# Reworking a minibinder against a low-complexity protein from Cyanophyceae

Target, a low-complexity protein from Cyanophyceae: MLELYRQGQRNFSNIDLSNAQLRSVVLIGIDLRGSTLNKADLSSANLIESNLTGANLIETNLRGALLRGANFSDADLSWANLTWSNSSNSKFIRANLSVTNFSGANLIEADFTGSIMKGSNLRGTNLRGAIFKNLRTCADTEFSGVRNLDDRTRLYLCTIASGTHPFTKNDSRQTLGCPI

Starting minibinder, 69 residues: MTKKKESFLRWLGNQNEDVGDFIKKNPKKSAEEIFDYLLKRPKLKLDGFGGKLTFSEALKIYIKVKKEQ

The two are predicted to dock like this:
């Protein structure tokens, strides 16, 4: 894959990259639609404007990855690590984000429309312009220290927030500052 | 060593840099040896979860949450 990418190939849809060691690789604009990336190490990778629609990213390591404008629509990111990533303008439309760790990530203008966020960790993220429309759930989600979350979005999230994050042990509504 | 314990160790190594670095620095250690070493570390703190979870506490939570899926 990497050699072909360096030669200008961009279409790598439906390939198996499970457990791949891809730390710090440059994959700008790569097409990985429907690919299997479960348990891959993509930490610090450059995936700016990549297409990961429908990808299997279960337990994938994306810590510190550059994900600006990446498309994760319909992807399974359950149990993945996106801590400290730059996920600005990324799409998580209808993604499975169960137990996904976004702690410290840049999520400016990220689109979470229709996603599953059960047990997600959004601690310390920048949520300026982030879209939380039609969430399937956000039960058990950690929101401590989120920045730039607009009041309208906070009120919406407070209508559906419940439970306690399994690993941080914080009450979800409390971390949002929801009315009692 | 059970499959659940091996899965937890691998996942935790991706979630916590200290655990991940320890695994990488000890490529000849078995998963069981690494697991036993981490169980005996009372000062191991799992940053990224916003709290002071021990290795044993995080394992119990992992098993519980995986069972509920």
């Amino acid at each position: 894959m990497l050699e072909l990418y360096r030669q200008g190939q961009r279409n790598f849809s439906n390939i198996d990259l499970s457990n791949a060691q891809l730390r710090s690789v440059v994959l700008i604009g790569i097409d990985l639609r429907g690919s299997t990336l479960n348990k891959a190490d993509l930490s610090s990778a450059n995936l700016i404007e990549s297409n990961l629609t429908g990808a299997n990213l279960i337990e994938t390591n994306l810590r510190g990855a550059l994900l600006r404008g990446a498309n994760f629509s319909d992807a399974d990111l359950s149990w993945a690590n996106l801590t400290w990533s730059n996920s600005s303008n990324s799409k998580f439309i209808r993604a499975n984000l169960s137990v996904t760790n976004f702690s410290g990530a840049n999520l400016i203008e990220a689109d979470f429309t229709g996603s599953i966020m059960k047990g997600s960790n959004l601690r310390g993220t920048n949520l300026r312009g982030a879209i939380f429309k039609n969430l399937r759930t956000c039960a058990d989600t950690e929101f401590s220290g989120v920045r730039n979350l607009d009041d309208r979005t906070r009120l919406y999230l407070c209508t559906i927030a419940s439970g306690t994050h399994p690993f941080t042990k914080n009450d979800s509504r409390q971390t949002l500052g929801c009315p009692i | 060593m059970t499959k659940k314990k091996e899965s937890f160790l691998r996942w935790l190594g991706n979630q916590n840099e200290d655990v991940g670095d320890f695994i990488k620095k000890n490529p000849k250690k078995s998963a069981e040896e690494i697991f036993d070493y981490l169980l005996k570390r009372p000062k191991l703190k799992l940053d990224g979860f916003g709290g002071k979870l021990t290795f044993s506490e995080a394992l119990k939570i992992y098993i519980k949450v995986k069972k509920e899926q």

The site lay across target loops, where Trp79, Pro166 and Phe167 offered nonpolar surface alongside polar residues including Asn19, Lys39, Glu59, Arg63, Asn81 and Asn101. All structures and binding effects described here were computed, not measured.

Each candidate added several substitutions to the template, the best design so far, and was compared with it.

## F49K/I61L/Y62K

In the starting binder, Phe49 touched target Phe167, Ile61 touched target Pro166 and Phe167, and Tyr62 touched target Trp79. For this candidate, predicted binding strength shrank sharply. No reliable pose emerged, but two charged lysines probably suited these aromatic partners poorly.

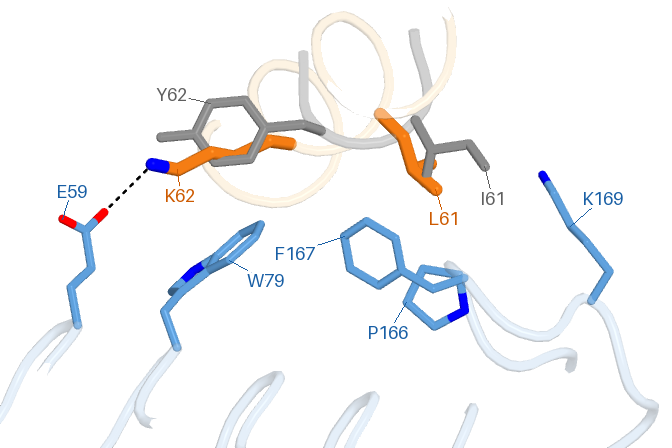
I61L/Y62K near target Trp79, Pro166 and Phe167, with old side chains gray, new ones orange and target residues blue. Only one of the repeated predictions is pictured each time, with dashes for its possible hydrogen bonds; the discussion ignores those that don't recur across predictions.

## Q15I/L53V/I61Y/K66V

Binder Gln15 hydrogen-bonded to target Asn101, Leu53 and Ile61 met target Phe167, and Lys66 formed a salt bridge with target Glu59. The candidate was predicted to lose much affinity. Its placement was uncertain, though neither Ile15 nor Val66 could have preserved those polar links.

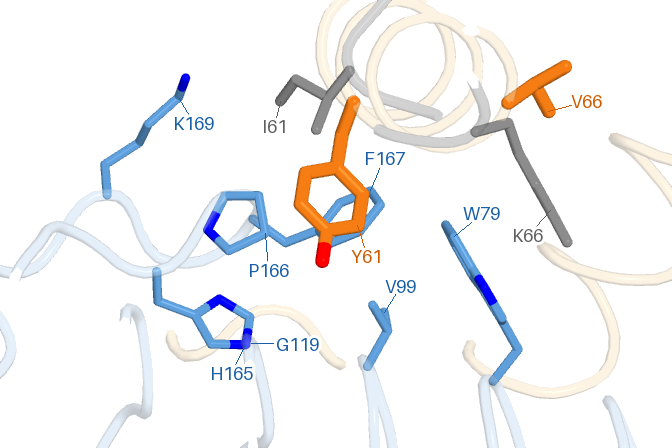
I61Y/K66V overlaid on the template's pose, near target Trp79, Pro166 and Phe167.

## L53V/K66H/Q69L

Binder Leu53 contacted target Phe167, Lys66 paired with target Glu59, and Gln69 hydrogen-bonded to target Trp79. The affinity prediction was a steep decline from the template.

Val53 still reached target Phe167, and His66 and Leu69 lay against target Trp79, but the salt bridge and hydrogen bond vanished. Elsewhere, binder Tyr62 gained a hydrogen bond to target Glu59, while Arg10 lost one to target Asn19. Packing apparently could not replace the missing polar contacts.

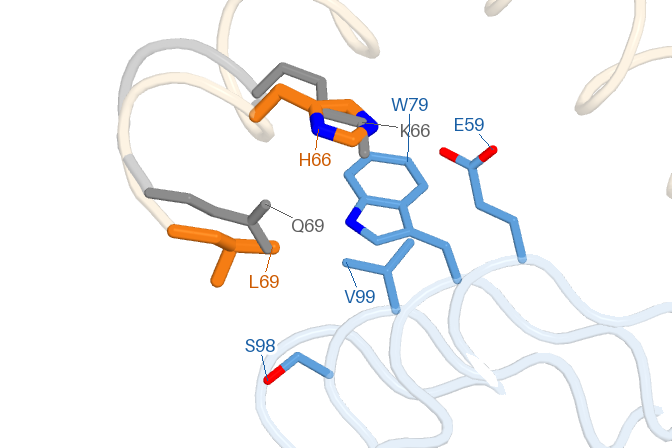
K66H/Q69L near target Glu59, Trp79 and Ser98.

## G50V/Y62L/K66Q

Binder Gly50 grazed target Arg123 and Thr168, Tyr62 rested on target Trp79, and Lys66 paired with target Glu59. Computed binding strength fell greatly. The complex was poorly defined; losing an aromatic ring and a complementary charge may have contributed.

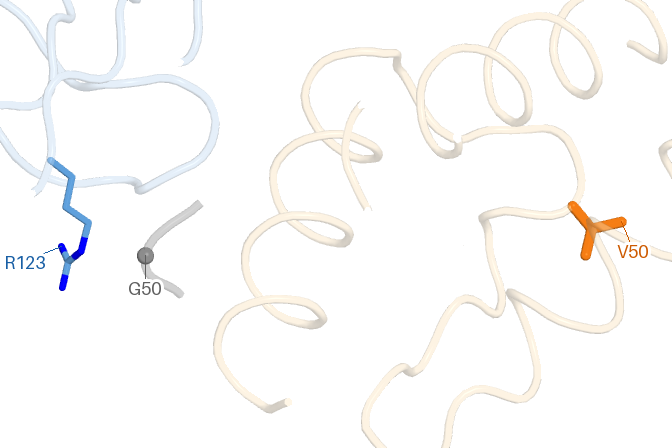
G50V overlaid on the template's pose, near target Arg123.

## Q15H/A58S/I61G/Y62E

Binder Gln15 met target Asn81 and Asn101, Ala58 brushed target Phe167, and Ile61 and Tyr62 covered the target's nonpolar patch. This candidate was expected to lose considerable affinity. Its contacts were unresolved, but glycine and glutamate plausibly stripped hydrophobic surface from the binder's fourth helix.

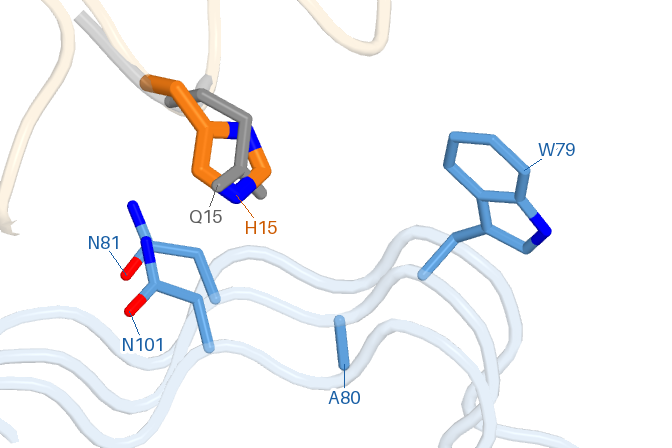
Q15H near target Asn81 and Asn101.

## L53K/I61V/K66L/Q69T

Binder Leu53 and Ile61 touched target Phe167, while Lys66 and Gln69 made polar links to target Glu59 and Trp79, respectively. Modelled affinity showed a large decline. No dependable pose was found, perhaps because the substitutions both reduced nonpolar packing and removed the salt bridge.

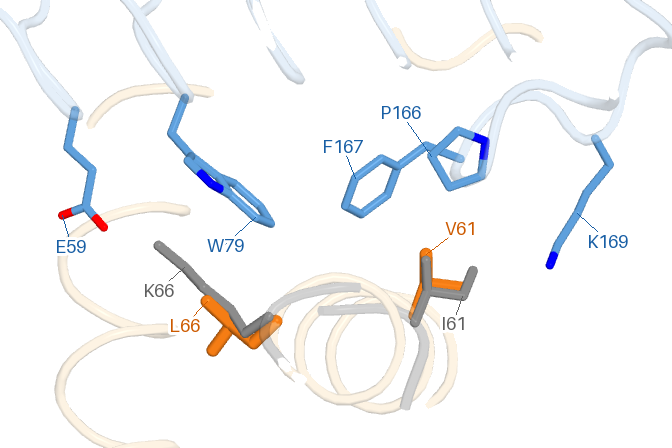
I61V/K66L near target Glu59, Trp79, Pro166 and Phe167.

## R10G/Y62H/K66Y

Binder Arg10 hydrogen-bonded to target Asn19, and Tyr62 and Lys66 leaned on target Trp79. Predicted binding weakened drastically, leaving the placement unclear. Glycine may have loosened the binder's first helix, and Tyr66 lacked the charge to complement target Glu59.

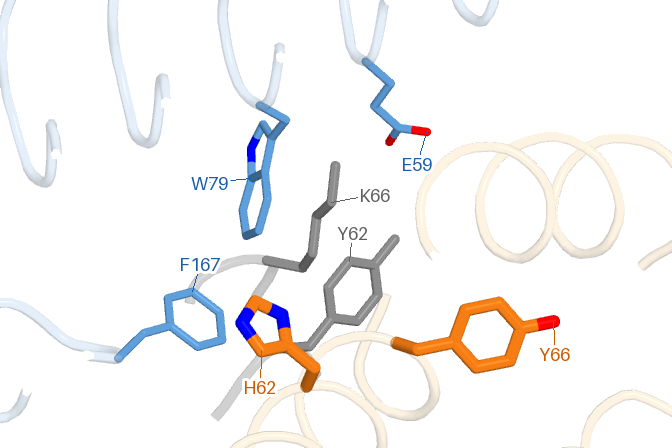
Y62H/K66Y overlaid on the template's pose, near target Glu59 and Trp79.

## R10K/N14F/G51K

Binder Arg10 bonded to target Asn19 but sat near the like-charged target Lys39. Binder Asn14 touched target Asn61 and bonded through its backbone to target Asn81; Gly51 had no steady partner. The candidate was predicted to gain affinity, and it became the template.

Lys10 kept its bond to target Asn19 and added one to the backbone of target Lys39. Phe14 retained the backbone bond and spread across target Lys39, Ala40, Asp41, Thr60 and Asn61, while Lys51 reached target Thr168. New hydrogen bonds also joined binder Ser7, the Gly48 backbone and Tyr62 to target Lys39, Asn101 and Glu59, respectively, although Leu53 slipped from target Phe167.

Broader packing and extra hydrogen bonds probably helped, since even polar residues offer carbon atoms for a ring to cover. No substitution could be credited alone.

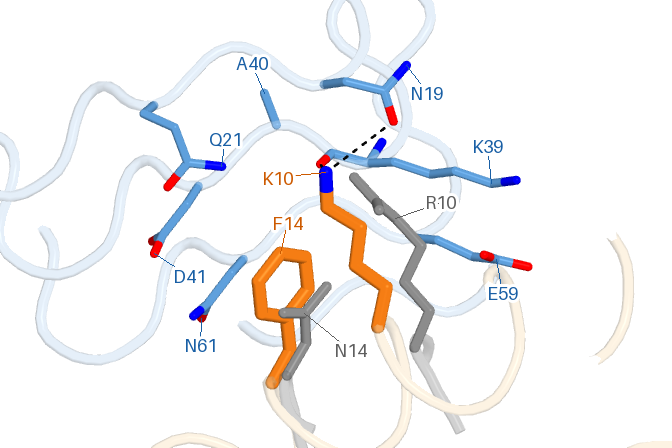
R10K/N14F near target Asn19, Lys39, Asp41 and Asn61.

## F49Y/A58K/I61L/Y62Q

In the new template, Phe49, Ile61 and, marginally, Ala58 met target Phe167, while Tyr62 linked target Glu59 and Trp79. The prediction was a severe decline in affinity. With no trustworthy pose, one possible reason was excess polarity around the target's aromatic rings.

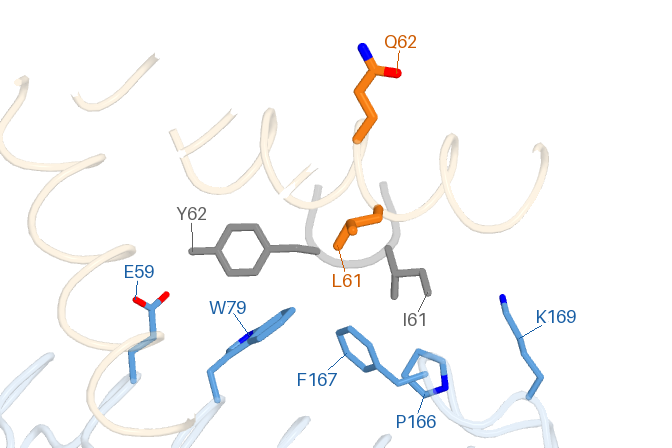
I61L/Y62Q overlaid on the template's pose, near target Glu59, Trp79 and Phe167.

## Q15I/E17D/F49L

Binder Gln15 hydrogen-bonded to target Asn101, Glu17 paired with target Arg63, and Phe49 touched target Phe167. For this candidate, computed binding strength shrank.

Ile15 still touched target Asn81 but lost the hydrogen bond. Asp17 kept the salt bridge without the accompanying packing, and Leu49 stayed on target Phe167. These thinner contacts probably added up to the loss.

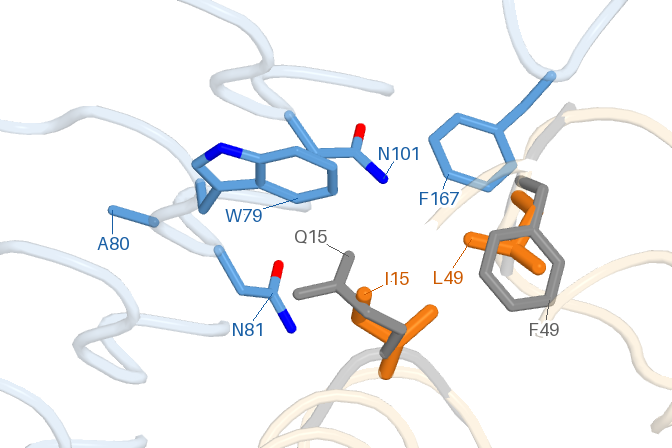
Q15I/F49L near target Asn81, Asn101 and Phe167.

## Q15E/K51R/K66F

Binder Gln15, Lys51 and Lys66 engaged target Asn101, Thr168 and Glu59, respectively. The candidate was predicted to lose affinity heavily and could not be placed reliably. Removing the salt bridge was again a plausible contributor.

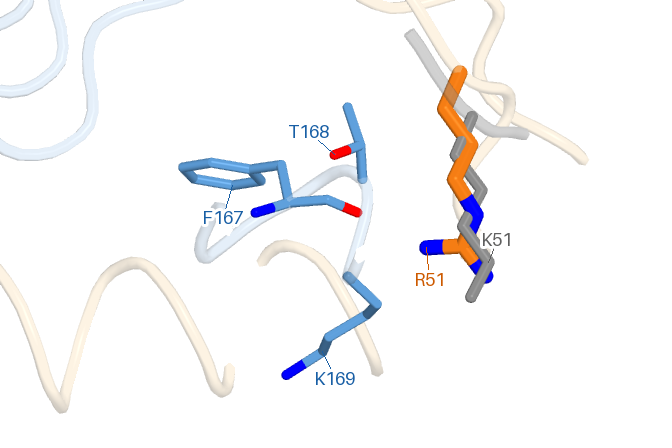
K51R overlaid on the template's pose, near target Thr168.

## W11Q/E17G/F49Y/G50A

Binder Trp11 contacted target Glu59, Trp79 and Phe167 and hydrogen-bonded to the Trp79 backbone. Binder Glu17 paired with target Arg63, Phe49 met target Phe167, and Gly50 skimmed target Asn121, Arg123 and Thr168. Modelled affinity declined far below the template's. The pose was uncertain, but glutamine was unlikely to span tryptophan's partners, and glycine could form no salt bridge.

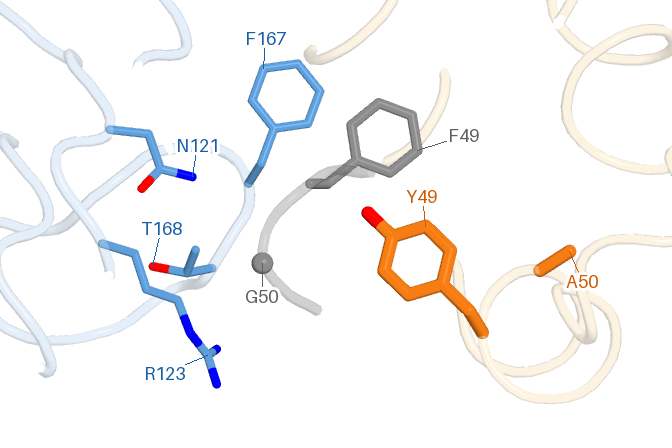
F49Y/G50A overlaid on the template's pose, near target Asn121, Arg123 and Phe167.

## S7T/Q15R/L53D/K66F

Binder Ser7 and Gln15 hydrogen-bonded to target Lys39 and Asn101, respectively; Leu53 grazed target Phe167, and Lys66 paired with target Glu59. Expected binding strength dropped sharply. No clear arrangement emerged, possibly because charge was added beside a nonpolar ring and removed from a salt bridge.

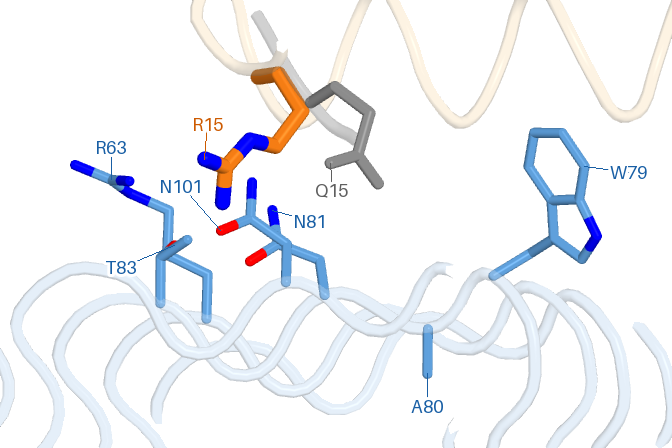
Q15R overlaid on the template's pose, near target Arg63, Asn81 and Asn101.

## K4Q/N16S/G48L/L53F

Binder Lys4 and Asn16 had no lasting target contacts. The binder's Gly48 backbone bonded to target Asn101, and Leu53 only brushed target Phe167. This candidate was predicted to gain affinity, and all four substitutions entered the template.

Leu48 gave up the backbone bond, but it and Phe53 both settled against target Phe167. Binder Phe49 additionally reached target Asn101, Asn121 and His165. Fuller enclosure of the target's phenyl ring was the likely benefit, though indirect effects from Gln4 and Ser16, still without steady contacts, could not be excluded.

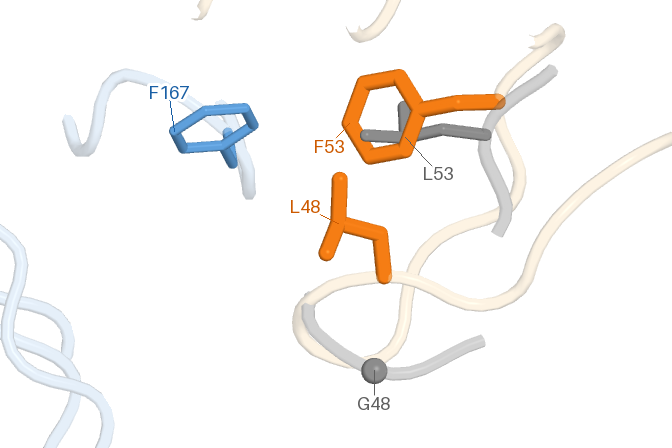
G48L/L53F near target Phe167.

## F14Y/L48K/Y62F/K66T

Binder Phe14 covered target Lys39, Ala40, Asp41 and Asn61, Leu48 touched target Phe167, and Tyr62 and Lys66 both engaged target Glu59 and Trp79. The affinity prediction was a large decline, so the template stayed. Contacts could not be assigned, but Phe62 lacked the hydroxyl and Thr66 the charge that had served target Glu59, and Lys48 probably suited target Phe167 poorly.

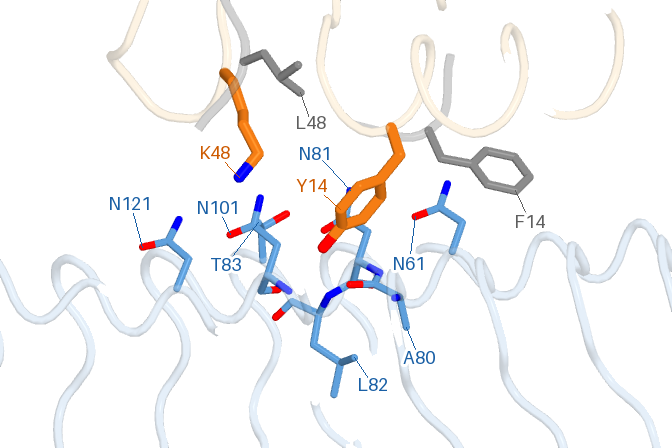
F14Y/L48K overlaid on the template's pose, near target Asn61, Asn81 and Asn101.

## The resulting design and the target's preferences

The best design combined R10K/N14F/G51K with K4Q/N16S/G48L/L53F. It was predicted to bind far better than the start, through a confidently modelled interface.

Final sequence: MTKQKESFLKWLGFQSEDVGDFIKKNPKKSAEEIFDYLLKRPKLKLDLFGKKFTFSEALKIYIKVKKEQ

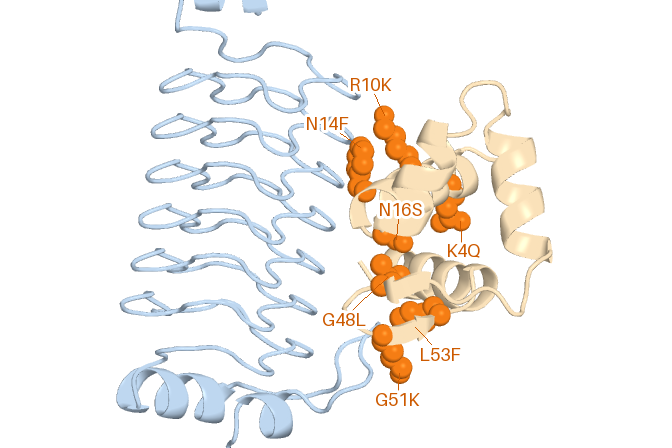
The final complex, with the target pale blue, the binder pale orange and side chains differing from the start as orange spheres.

The predictions favored hydrophobic side chains around target Phe167, supplied by binder Trp11, Leu48, Phe49, Phe53 and Ile61. Binder Trp11, Tyr62 and Val65 covered target Trp79, while an aromatic ring at binder position 14 extended the packing toward target Lys39 and Asp41.

They also favored keeping polar partners matched: binder Lys66 and the Tyr62 hydroxyl for target Glu59, and acidic Glu17 for target Arg63. Binder Ser7, Lys10, Gln15 and Gln69 supplied hydrogen bonds to target Lys39, Asn19, Asn101 and Trp79, respectively.

Every candidate that replaced binder Gln15, Phe49, Ile61, Tyr62 or Lys66 lost predicted affinity, although none of these positions was changed alone. Overall, the predictions favored adding packing around existing contacts, and disfavored putting charges in the hydrophobic cluster or trading salt bridges and side-chain hydrogen bonds for nonpolar bulk.